# Designing a minibinder against a Chloroflexota histidine phosphatase

The target was a histidine phosphatase family protein from Chloroflexota, possibly a single domain of it. The site lay toward its C-terminus, where an 85-residue minibinder presented a helix and a strand edge. Every binding effect described here is a prediction from modeled structures, with nothing measured.

Target sequence: MRIIFVRHGESEGNLQGKIQGREDYCLSPSGVRQAKKLKNYFSNQKLVISHLYSSPLKRAFETAKILSELWEIEIKAEPGLQEYDMGRLSGADKETLEEKIPETKKYRVEPADEYFDRIQSKNLLGVESAFEARERATRTLDAFFQKHDDDNVILCVSHGGIMQRFVEIVLGTNRMWKIEIRNTAIFDFDLQSQSHKAMESGNFRDNIIVNKINSFNDDVHLMKS

Starting binder: MKTEFEEIESRRDPETGDIIKKFRFRSKSGGVIPEAEFTLEITGDGDVYLENLRFTNESKELLNRFIRRHFDEIFDFIYKFIKRR

Modelled complex:
């Protein structure tokens, strides 16, 4: 199974510096342009896909809708592709929040579990932990491997936070790094499962074989227009 | 030490001030294992992007062995590299 993850185009929440989570911001005008550039890039690559999945959140679904014009394909909403649930932080201004709650301040290249543990030390209930997000990502990938054959190409429109968990599972690491992902950046993996039955035990990430990495956090399509 | 990281490119984007560094990672043990290359982009506001991760050896078995055994070393290197600056 070839799986392609793309981050949604710029949202109004990105433009305004908001913590988004499950708050349902639309694409900005720049985000629409980014999605169109990505569509043109996939067209120029002559990409053919079997299935198009999207987070149900507007910013991702609107990105997927633009991309879907290329293939005349149904967009399948997949809740497992949603961003972290940021609970009571959703809609907060990032800059003001860090002043009021210093534990929400991000460090460069910080493990995601350490970051979310700091937030939980302030009793910020309703924020999805890095471990909860990884478990959700694991179940989502497992379901994709159970639904799709090795010759399928699936495109998934998702979000920066949760995509880090998907990438870590694919690469088989126990680390939970916060590596930044640009809007419309591409991760493209050619994958195979050693055994579908082994994936039913919940240890499926140890059974994922990476045949090839075609793209890793790649945004070259933004530079050509 | 069984693992080497080599900075093979360093430049600054003149328009944005972004620092772009390319690294090579390989094992000193002399076995047939893939070398990895990756790019770090460090923006003026301090965001770090890991990009263009690729391997010079295309054996599927070697790629997966490398990923499962050595990928965490790439993250540990990046963390230490950024923290020292």
């Amino acid at each position: 199974m070839r799986i392609i993850f793309v981050r949604h185009g710029e949202s109004e929440g990105n433009l305004q510096g908001k913590i988004q989570g499950r708050e349902d911001y639309c694409l900005s005008p720049s985000g629409v342009r980014q999605a169109k550039k990505l569509k043109n890039y996939f067209s120029n690559q002559k990409l053919v896909i079997s299935h198009l999945y999207s987070s149900p959140l507007k910013r991702a679904f609107e990105t997927a809708k633009i991309l879907s014009e290329l293939w005349e394909i149904e967009i399948k909403a997949e809740p497992g592709l949603q961003e972290y649930d940021m609970g009571r932080l959703s809609g907060a201004d990032k800059e003001t929040l860090e002043e009021k709650i210093p534990e929400t301040k991000k460090y460069r290249v910080e493990p995601a579990d350490e970051y979310f543990d700091r937030i939980q030390s302030k009793n910020l209930l309703g924020v999805e932990s890095a471990f909860e997000a990884r478990e959700r990502a694991t179940r989502t990938l497992d379901a994709f491997f159970q639904k799709h054959d090795d010759d399928n190409v699936i495109l998934c429109v998702s979000h920066g936070g949760i995509m880090q968990r998907f990438v870590e599972i694919v690469l088989g690491t126990n680390r939970m790094w916060k590596i930044e992902i640009r809007n419309t950046a591409i991760f493209d993996f050619d994958l195979q499962s050693q055994s579908h039955k082994a994936m039913e035990s919940g240890n499926f990430r140890d059974n994922i074989i990476v045949n090839k990495i075609n793209s890793f956090n790649d945004d070259v399509h933004l530079m050509k227009s | 030490m069984k693992t080497e990281f080599e900075e093979i490119e360093s430049r600054r984007d003149p328009e944005t001030g972004d620092i772009i560094k390319k690294f090579r990672f390989r094992s000193k043990s002399g076995g047939v294992i893939p070398e990895a290359e990756f790019t770090l982009e460090i923006t003026g506001d301090g965001d770090v992007y890991l990009e263009n991760l690729r391997f010079t050896n295309e054996s599927k078995e070697l790629l997966n062995r490398f990923i499962r055994r050595h990928f965490d070393e790439i993250f540990d290197f990046i963390y230490k590299f950024i923290k020292r600056r």

The site included Leu171, the loop from Thr173 to Arg182, and the largely strand segment from Ile208 to Asp219. Throughout, residues numbered up to 85 are the binder's, and higher numbers are the target's. Each mutant was built on, and compared with, the best design so far, initially the starting binder.

## The helix face

The first mutant combined Leu63Lys and Asp72Arg. Leu63 had rested on target Val210, while Asp72 had hydrogen-bonded to Thr173 and formed a salt bridge with Arg175. Predicted binding was far weaker, and no reliable complex emerged. Lysine probably suited the valine surface poorly, and Arg72 may have repelled Arg175.

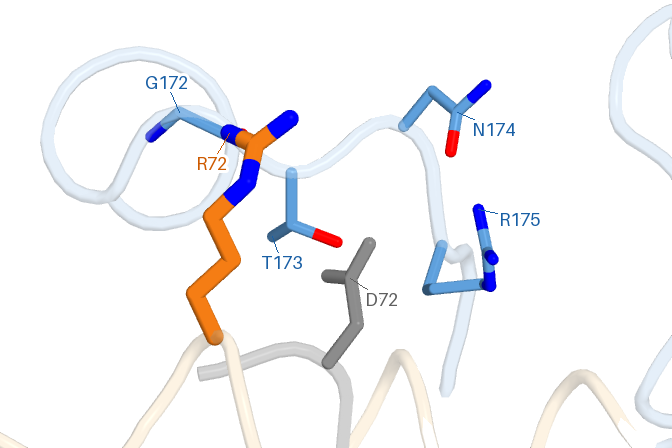
Asp72Arg near target Thr173 and Arg175, with the old side chain gray, the new one orange and target residues blue. Dashes in these pictures mark polar contacts in a single prediction; the text goes by what most predictions agree on, which may be fewer bonds.

Leu63Tyr and Asn64Pro replaced neighbors that both touched Val210; Asn64 had also contacted Ile209 and hydrogen-bonded to the Val210 backbone. The pair was predicted to be very harmful, leaving the binder's placement uncertain. Proline lacks the amide hydrogen a helix needs, and tyrosine may have been too bulky.

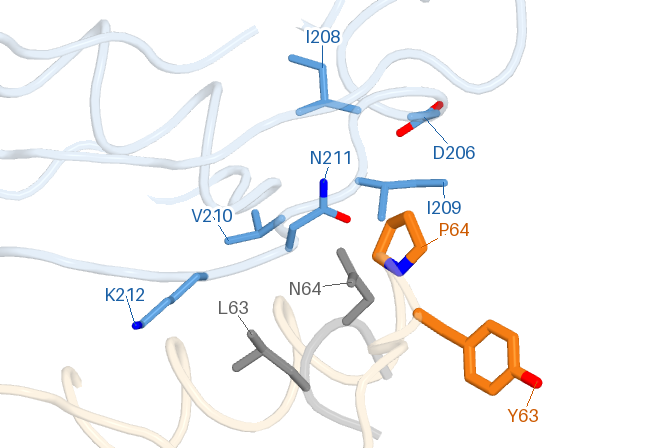
Leu63Tyr and Asn64Pro, laid onto the earlier design's pose, near target Ile209 and Val210.

Leu53Pro changed a loop residue lying against target Phe216, and Ile67Arg a helix residue lying against Leu171 and Val210. Predicted affinity fell sharply, with no dependable binding mode. Proline may have distorted the loop, while arginine brought charge to a nonpolar patch.

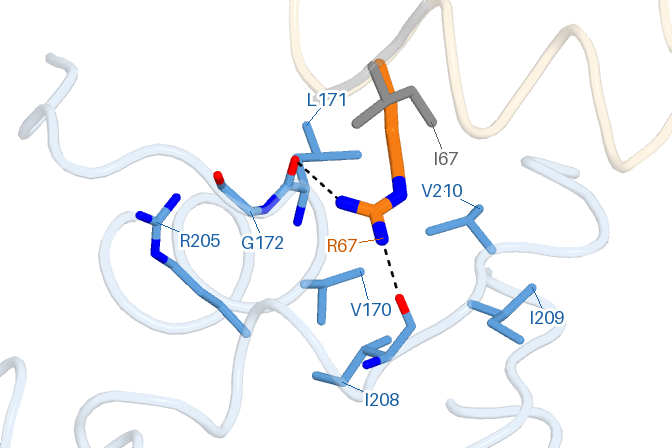
Ile67Arg beside target Leu171 and Val210.

## The fourth strand, its loop and the helix

Leu53Pro, at the Phe216 contact, was then paired with Arg11Tyr, whose original residue had no lasting target contact. Predicted binding was again much weaker. Pro53 still touched Phe216 and Tyr11 remained unengaged, but the binder shifted and Ile82 left target Arg108. Proline's backbone constraint was the likelier cause, though it was never tested alone.

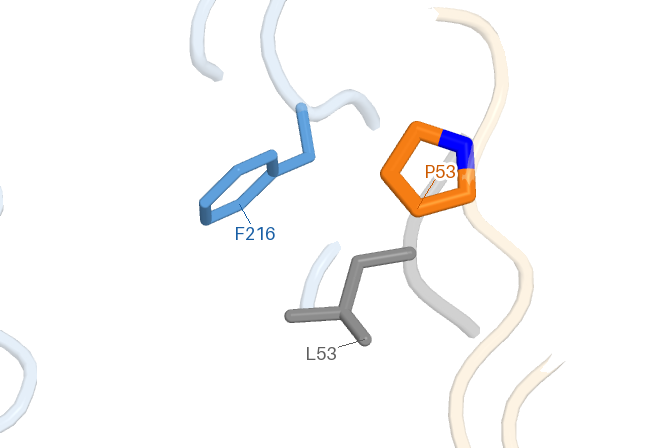
Leu53Pro beside target Phe216.

Lys60Ala came with Tyr79Phe. Lys60 had contacted Ile209 and hydrogen-bonded to Gln192 and Asn211, and Tyr79 had leaned on Val109 and Trp177. These substitutions were predicted to weaken binding. Ala60 only grazed Val210 and Asn211, Phe79 moved to Glu110 and Pro111, and Ile82 lost Arg108. Both lysine's reach and tyrosine's placement may have mattered.

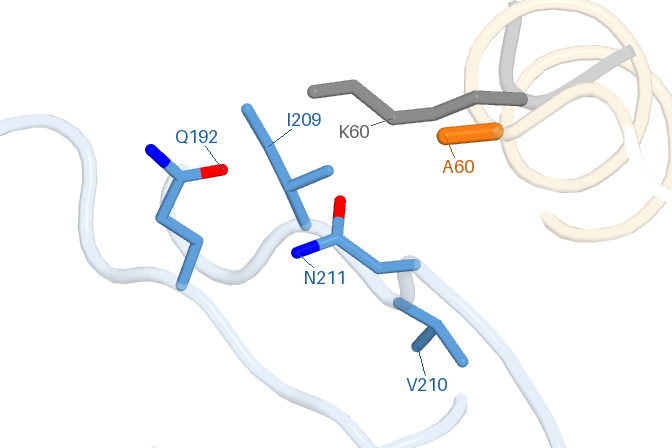
Lys60Ala near target Gln192, Ile209 and Asn211.

Leu50Ala and Arg68Ala shortened two side chains. Leu50 had nestled against Ile179 and Phe216, with a backbone hydrogen bond to Asn217, and Arg68 had bonded to the Asp206 backbone. Predicted affinity was far lower, and the model found no convincing complex. Alanine probably left a hydrophobic gap at 50, although losing Arg68 could also have contributed.

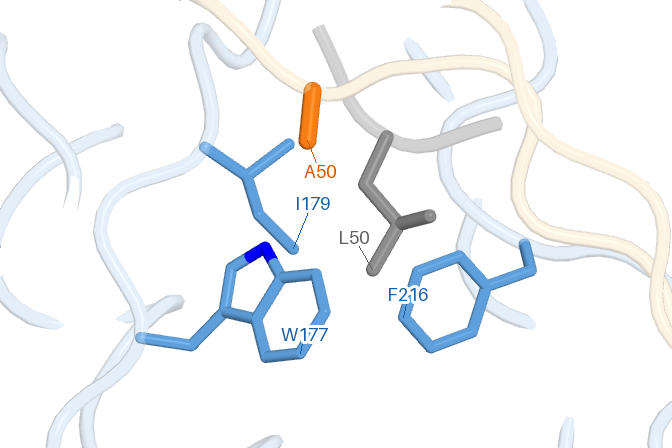
Leu50Ala near target Ile179 and Phe216.

Asp47Lys and Asn52Arg added positive charge. Asp47 had sat against the like-charged Glu180, and Asn52 had paired backbones with Phe216. Predicted binding was stronger, and this mutant became the best design so far. Lys47 touched Glu180 without the repulsion. Arg52 kept the pairing and added a backbone hydrogen bond with Asp218 and a salt bridge with Asp219, though Lys60 lost its hydrogen bond to Asn211. Both substitutions plausibly complemented the target's acidic residues.

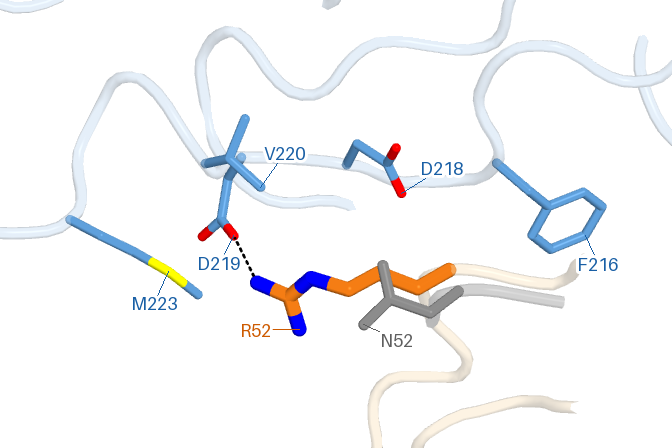
Asn52Arg near target Phe216, Asp218 and Asp219.

## Contacts around Arg175, Ile213 and Phe216

Asp72Leu and Asp76Arg removed the acids that formed salt bridges with target Arg175, along with Asp72's hydrogen bond to Thr173. This was predicted to weaken binding greatly, and no trustworthy arrangement remained. A nonpolar side chain and a positive one were probably poor partners for Arg175.

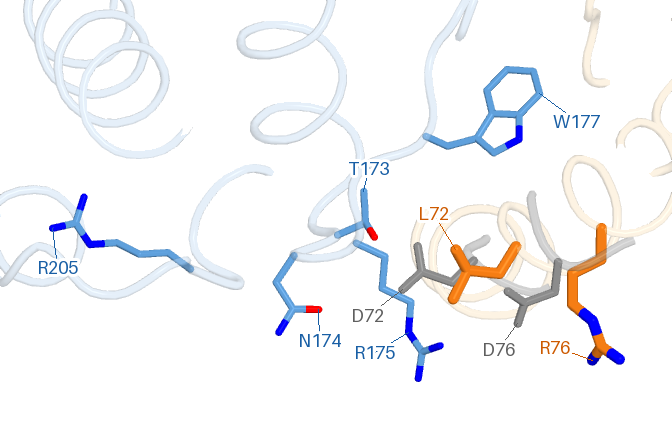
Asp72Leu and Asp76Arg near target Thr173 and Arg175.

Leu50Pro was combined with Phe55Met. Leu50 had touched Phe216 and bonded through its backbone to Asn217, while Phe55 had covered Ile213. Predicted affinity dropped steeply, and the binder could not be placed reliably. Proline likely disrupted the strand, and flexible methionine may have fitted less well than the ring.

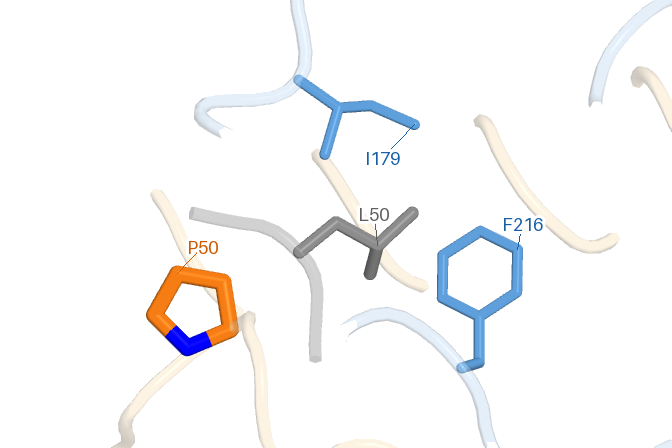
Leu50Pro near target Ile179 and Phe216.

Phe55Glu changed the same Ile213 contact, alongside Lys83Asn in the tail, where lysine had no persistent target partner. The combination was predicted to be severely harmful and gave no credible complex. Exchanging an aromatic ring for a charge beside isoleucine seemed the likelier explanation.

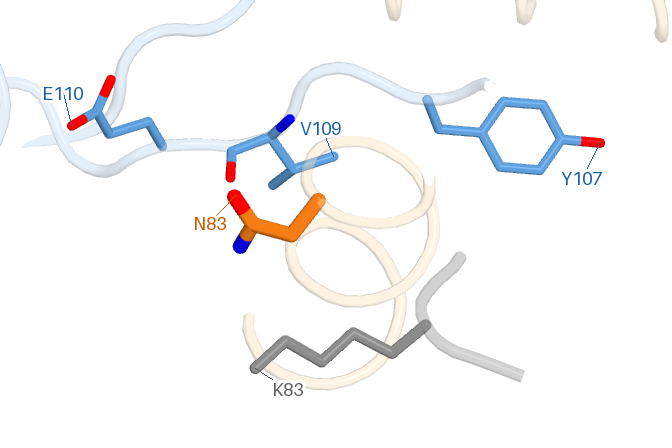
Lys83Asn, laid onto the earlier design's pose, near target Tyr107, Val109 and Glu110.

## Along the helix and into the tail

In the Arg68Gln and Arg85Lys mutant, neither original residue had been closely engaged: Arg68 by now had no stable target contact, and Arg85 only brushed Lys105. Predicted binding was weaker. Gln68 skimmed Arg205, and Lys85 had no regular partner. Phe71 gained Trp177, but Lys60 lost Ile209 and Tyr79 lost Val109, suggesting an indirect effect.

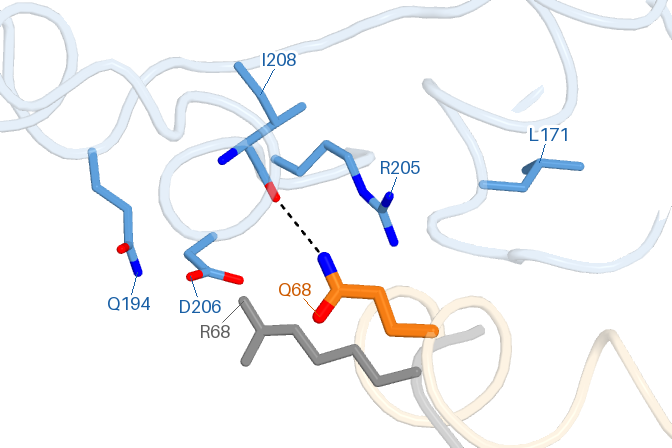
Arg68Gln near target Arg205 and Asp206.

Phe75Gln and Ile82His replaced residues that had touched Trp177 and Ile179, and Val109, respectively. Predicted affinity was lower. Gln75 kept only Trp177, and His82 disengaged. Phe71 reached Trp177, while Glu41 came near the like-charged Asp219. The polar replacements probably covered the target's nonpolar side chains less well.

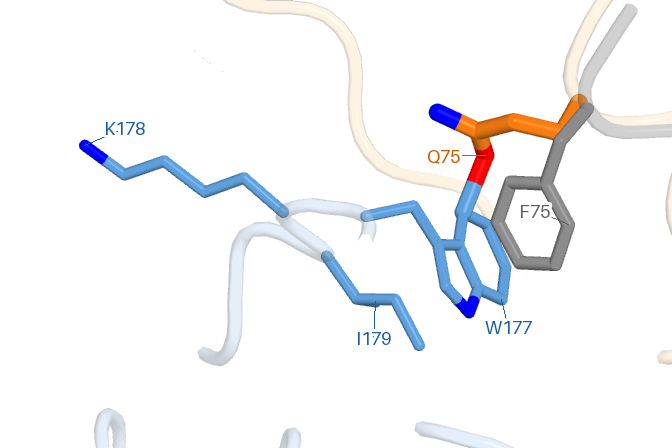
Phe75Gln near target Trp177 and Ile179.

Asn64Trp accompanied Phe71Ile. Asn64 had contacted Ile209 and Val210, bonding to the latter's backbone, and Phe71 had rested on Leu171 and Phe216. The pair was predicted to be harmless but no improvement, and was not kept. Trp64 touched Ile209 and bonded to the Ile208 backbone, while Ile71 met Leu171 and Thr173. New contacts from Leu63 to Lys212 and Phe75 to Leu171 may have offset losing the Arg52–Asp219 salt bridge and the Lys60–Ile209 contact.

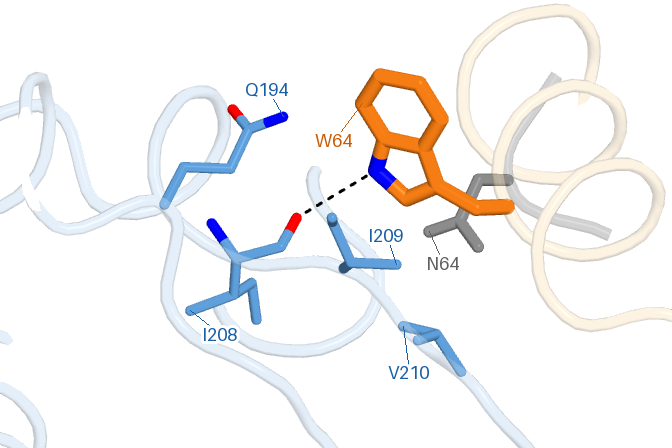
Asn64Trp near target Ile208, Ile209 and Val210.

Val48Tyr enlarged a strand residue that had only grazed Val109 and Glu180, and Asp72Pro removed the helix's partner for Thr173 and Arg175. Predicted binding was far weaker. Neither new residue held a target contact, and the binder shifted, pulling Phe55 off Ile213 and Tyr79 off Val109. Proline removed the charge and may have bent the helix; tyrosine's share was unclear.

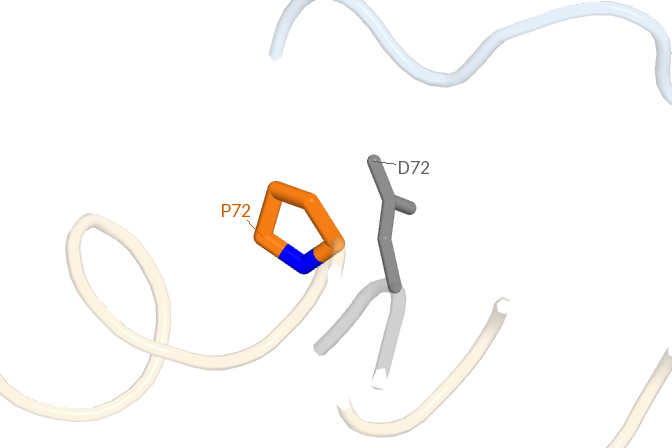
Asp72Pro, with the old binder laid onto the new pose and no target residue close enough to draw.

Glu41Gly and Asp72Ser each removed a salt bridge, to target Arg182 and Arg175 respectively, and Asp72 had also bonded to Thr173. The predicted harm was large, with no well-defined complex. Serine can hydrogen-bond but cannot supply aspartate's charge, and glycine may have loosened the binder's sheet.

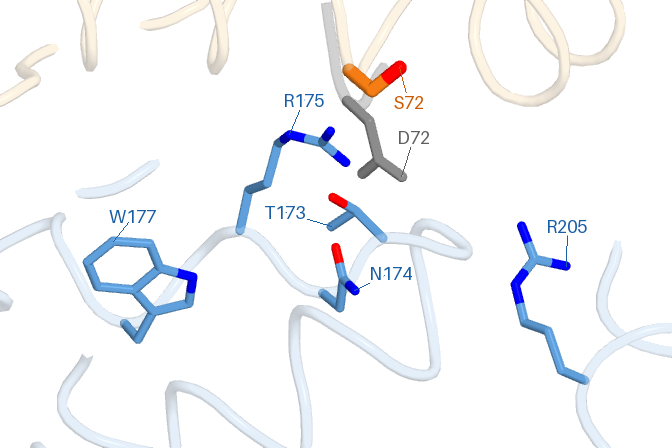
Asp72Ser near target Thr173 and Arg175.

Glu58Ser and Arg68Ser altered a loop residue that just reached Lys212 and a helix residue without a consistent target partner. Predicted affinity was much lower. Neither serine engaged the target, and Lys60 regained its hydrogen bond to Asn211. The contacts did not explain the loss.

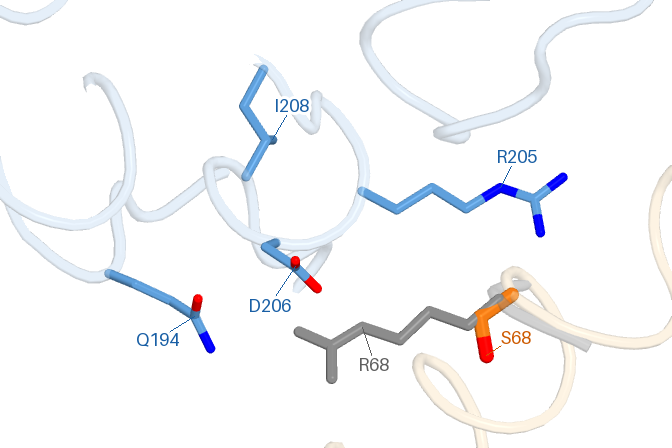
Arg68Ser near target Arg205 and Asp206.

## The strand edge and the Leu171–Val210 patch

Val48Leu and Glu51Val both lay in the fourth strand. Val48 had made glancing contact with Val109 and Glu180. Glu51 had touched Asn217 and formed a salt bridge with Arg182, but sat near the like-charged Asp219. The pair was predicted to strengthen binding and became the best design so far. Leu48 reached Ile179 and restored a backbone hydrogen bond with Glu180 seen in the starting design, while Val51 kept Asn217. Better packing and less repulsion together may have outweighed the lost salt bridge.

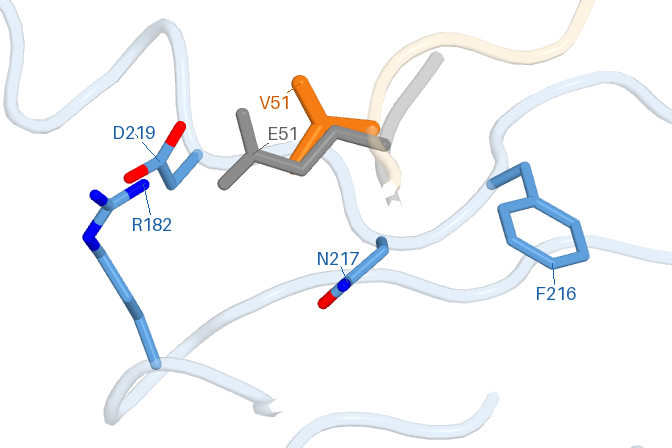
Glu51Val near target Arg182, Asn217 and Asp219.

Lys60Val and Ile67Arg changed helix residues that had touched Asn211, and Leu171 and Val210, respectively. Predicted binding was weaker. Val60 retained Asn211, and Arg67 kept Leu171 and bonded to the backbones of Val170, Arg205 and Ile208, but left Val210. Asp72, Phe75 and Asp76 gained contacts, while Arg52 lost its Asp219 salt bridge. Arginine could evidently be accommodated, but its polar bonds may not have replaced isoleucine's packing.

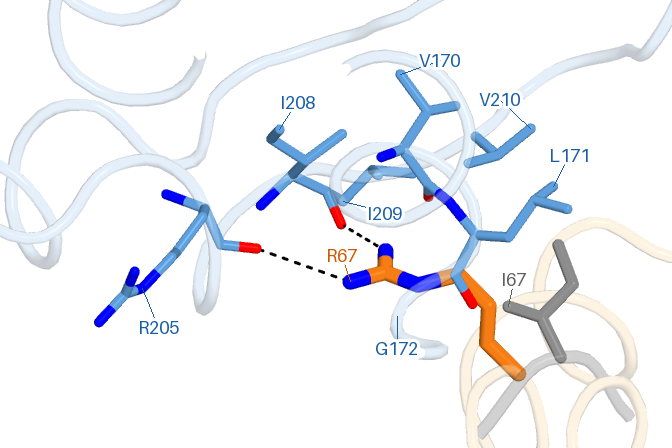
Ile67Arg near target Val170, Leu171, Arg205, Ile208 and Val210.

## The resulting interface

The best design overall carried Asp47Lys, Val48Leu, Glu51Val and Asn52Arg. Its predicted binding was far stronger than the starting binder's, and its interface was modeled with confidence.

Final binder: MKTEFEEIESRRDPETGDIIKKFRFRSKSGGVIPEAEFTLEITGDGKLYLVRLRFTNESKELLNRFIRRHFDEIFDFIYKFIKRR

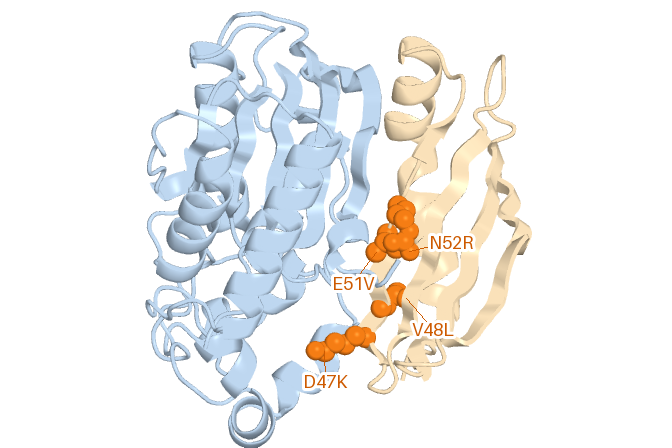
The whole final complex, with the target pale blue, the binder pale orange and side chains that differ from the start as orange spheres.

Because substitutions came in pairs, individual preferences remained inferences. The predictions favored an intact binder strand and loop making backbone bonds with target Glu180, Phe216 and Asn217. They favored positive side chains at binder positions 47 and 52, facing Glu180 and Asp219, and a neutral valine at 51, while Glu41 remained as the partner for Arg182.

Hydrophobic packing was best served by leucines at 48, 50 and 53 against target Ile179 and Phe216, Phe55 against Ile213, Leu63 and Ile67 on the Leu171–Val210 patch, and Phe75 near Ile179. On the helix, the predictions also favored Asp72 and Asp76 beside Thr173 and Arg175; every mutant lacking Asp72 had much weaker predicted binding. Lys60, Arg68 and Tyr79 appeared worth keeping, on less clear evidence, while positions 64 and 71 tolerated a joint change to tryptophan and isoleucine.

The predictions argued against proline in the contacting strand, loop or helix, against small or polar replacements at the hydrophobic contacts, and against positive charge facing target Arg175.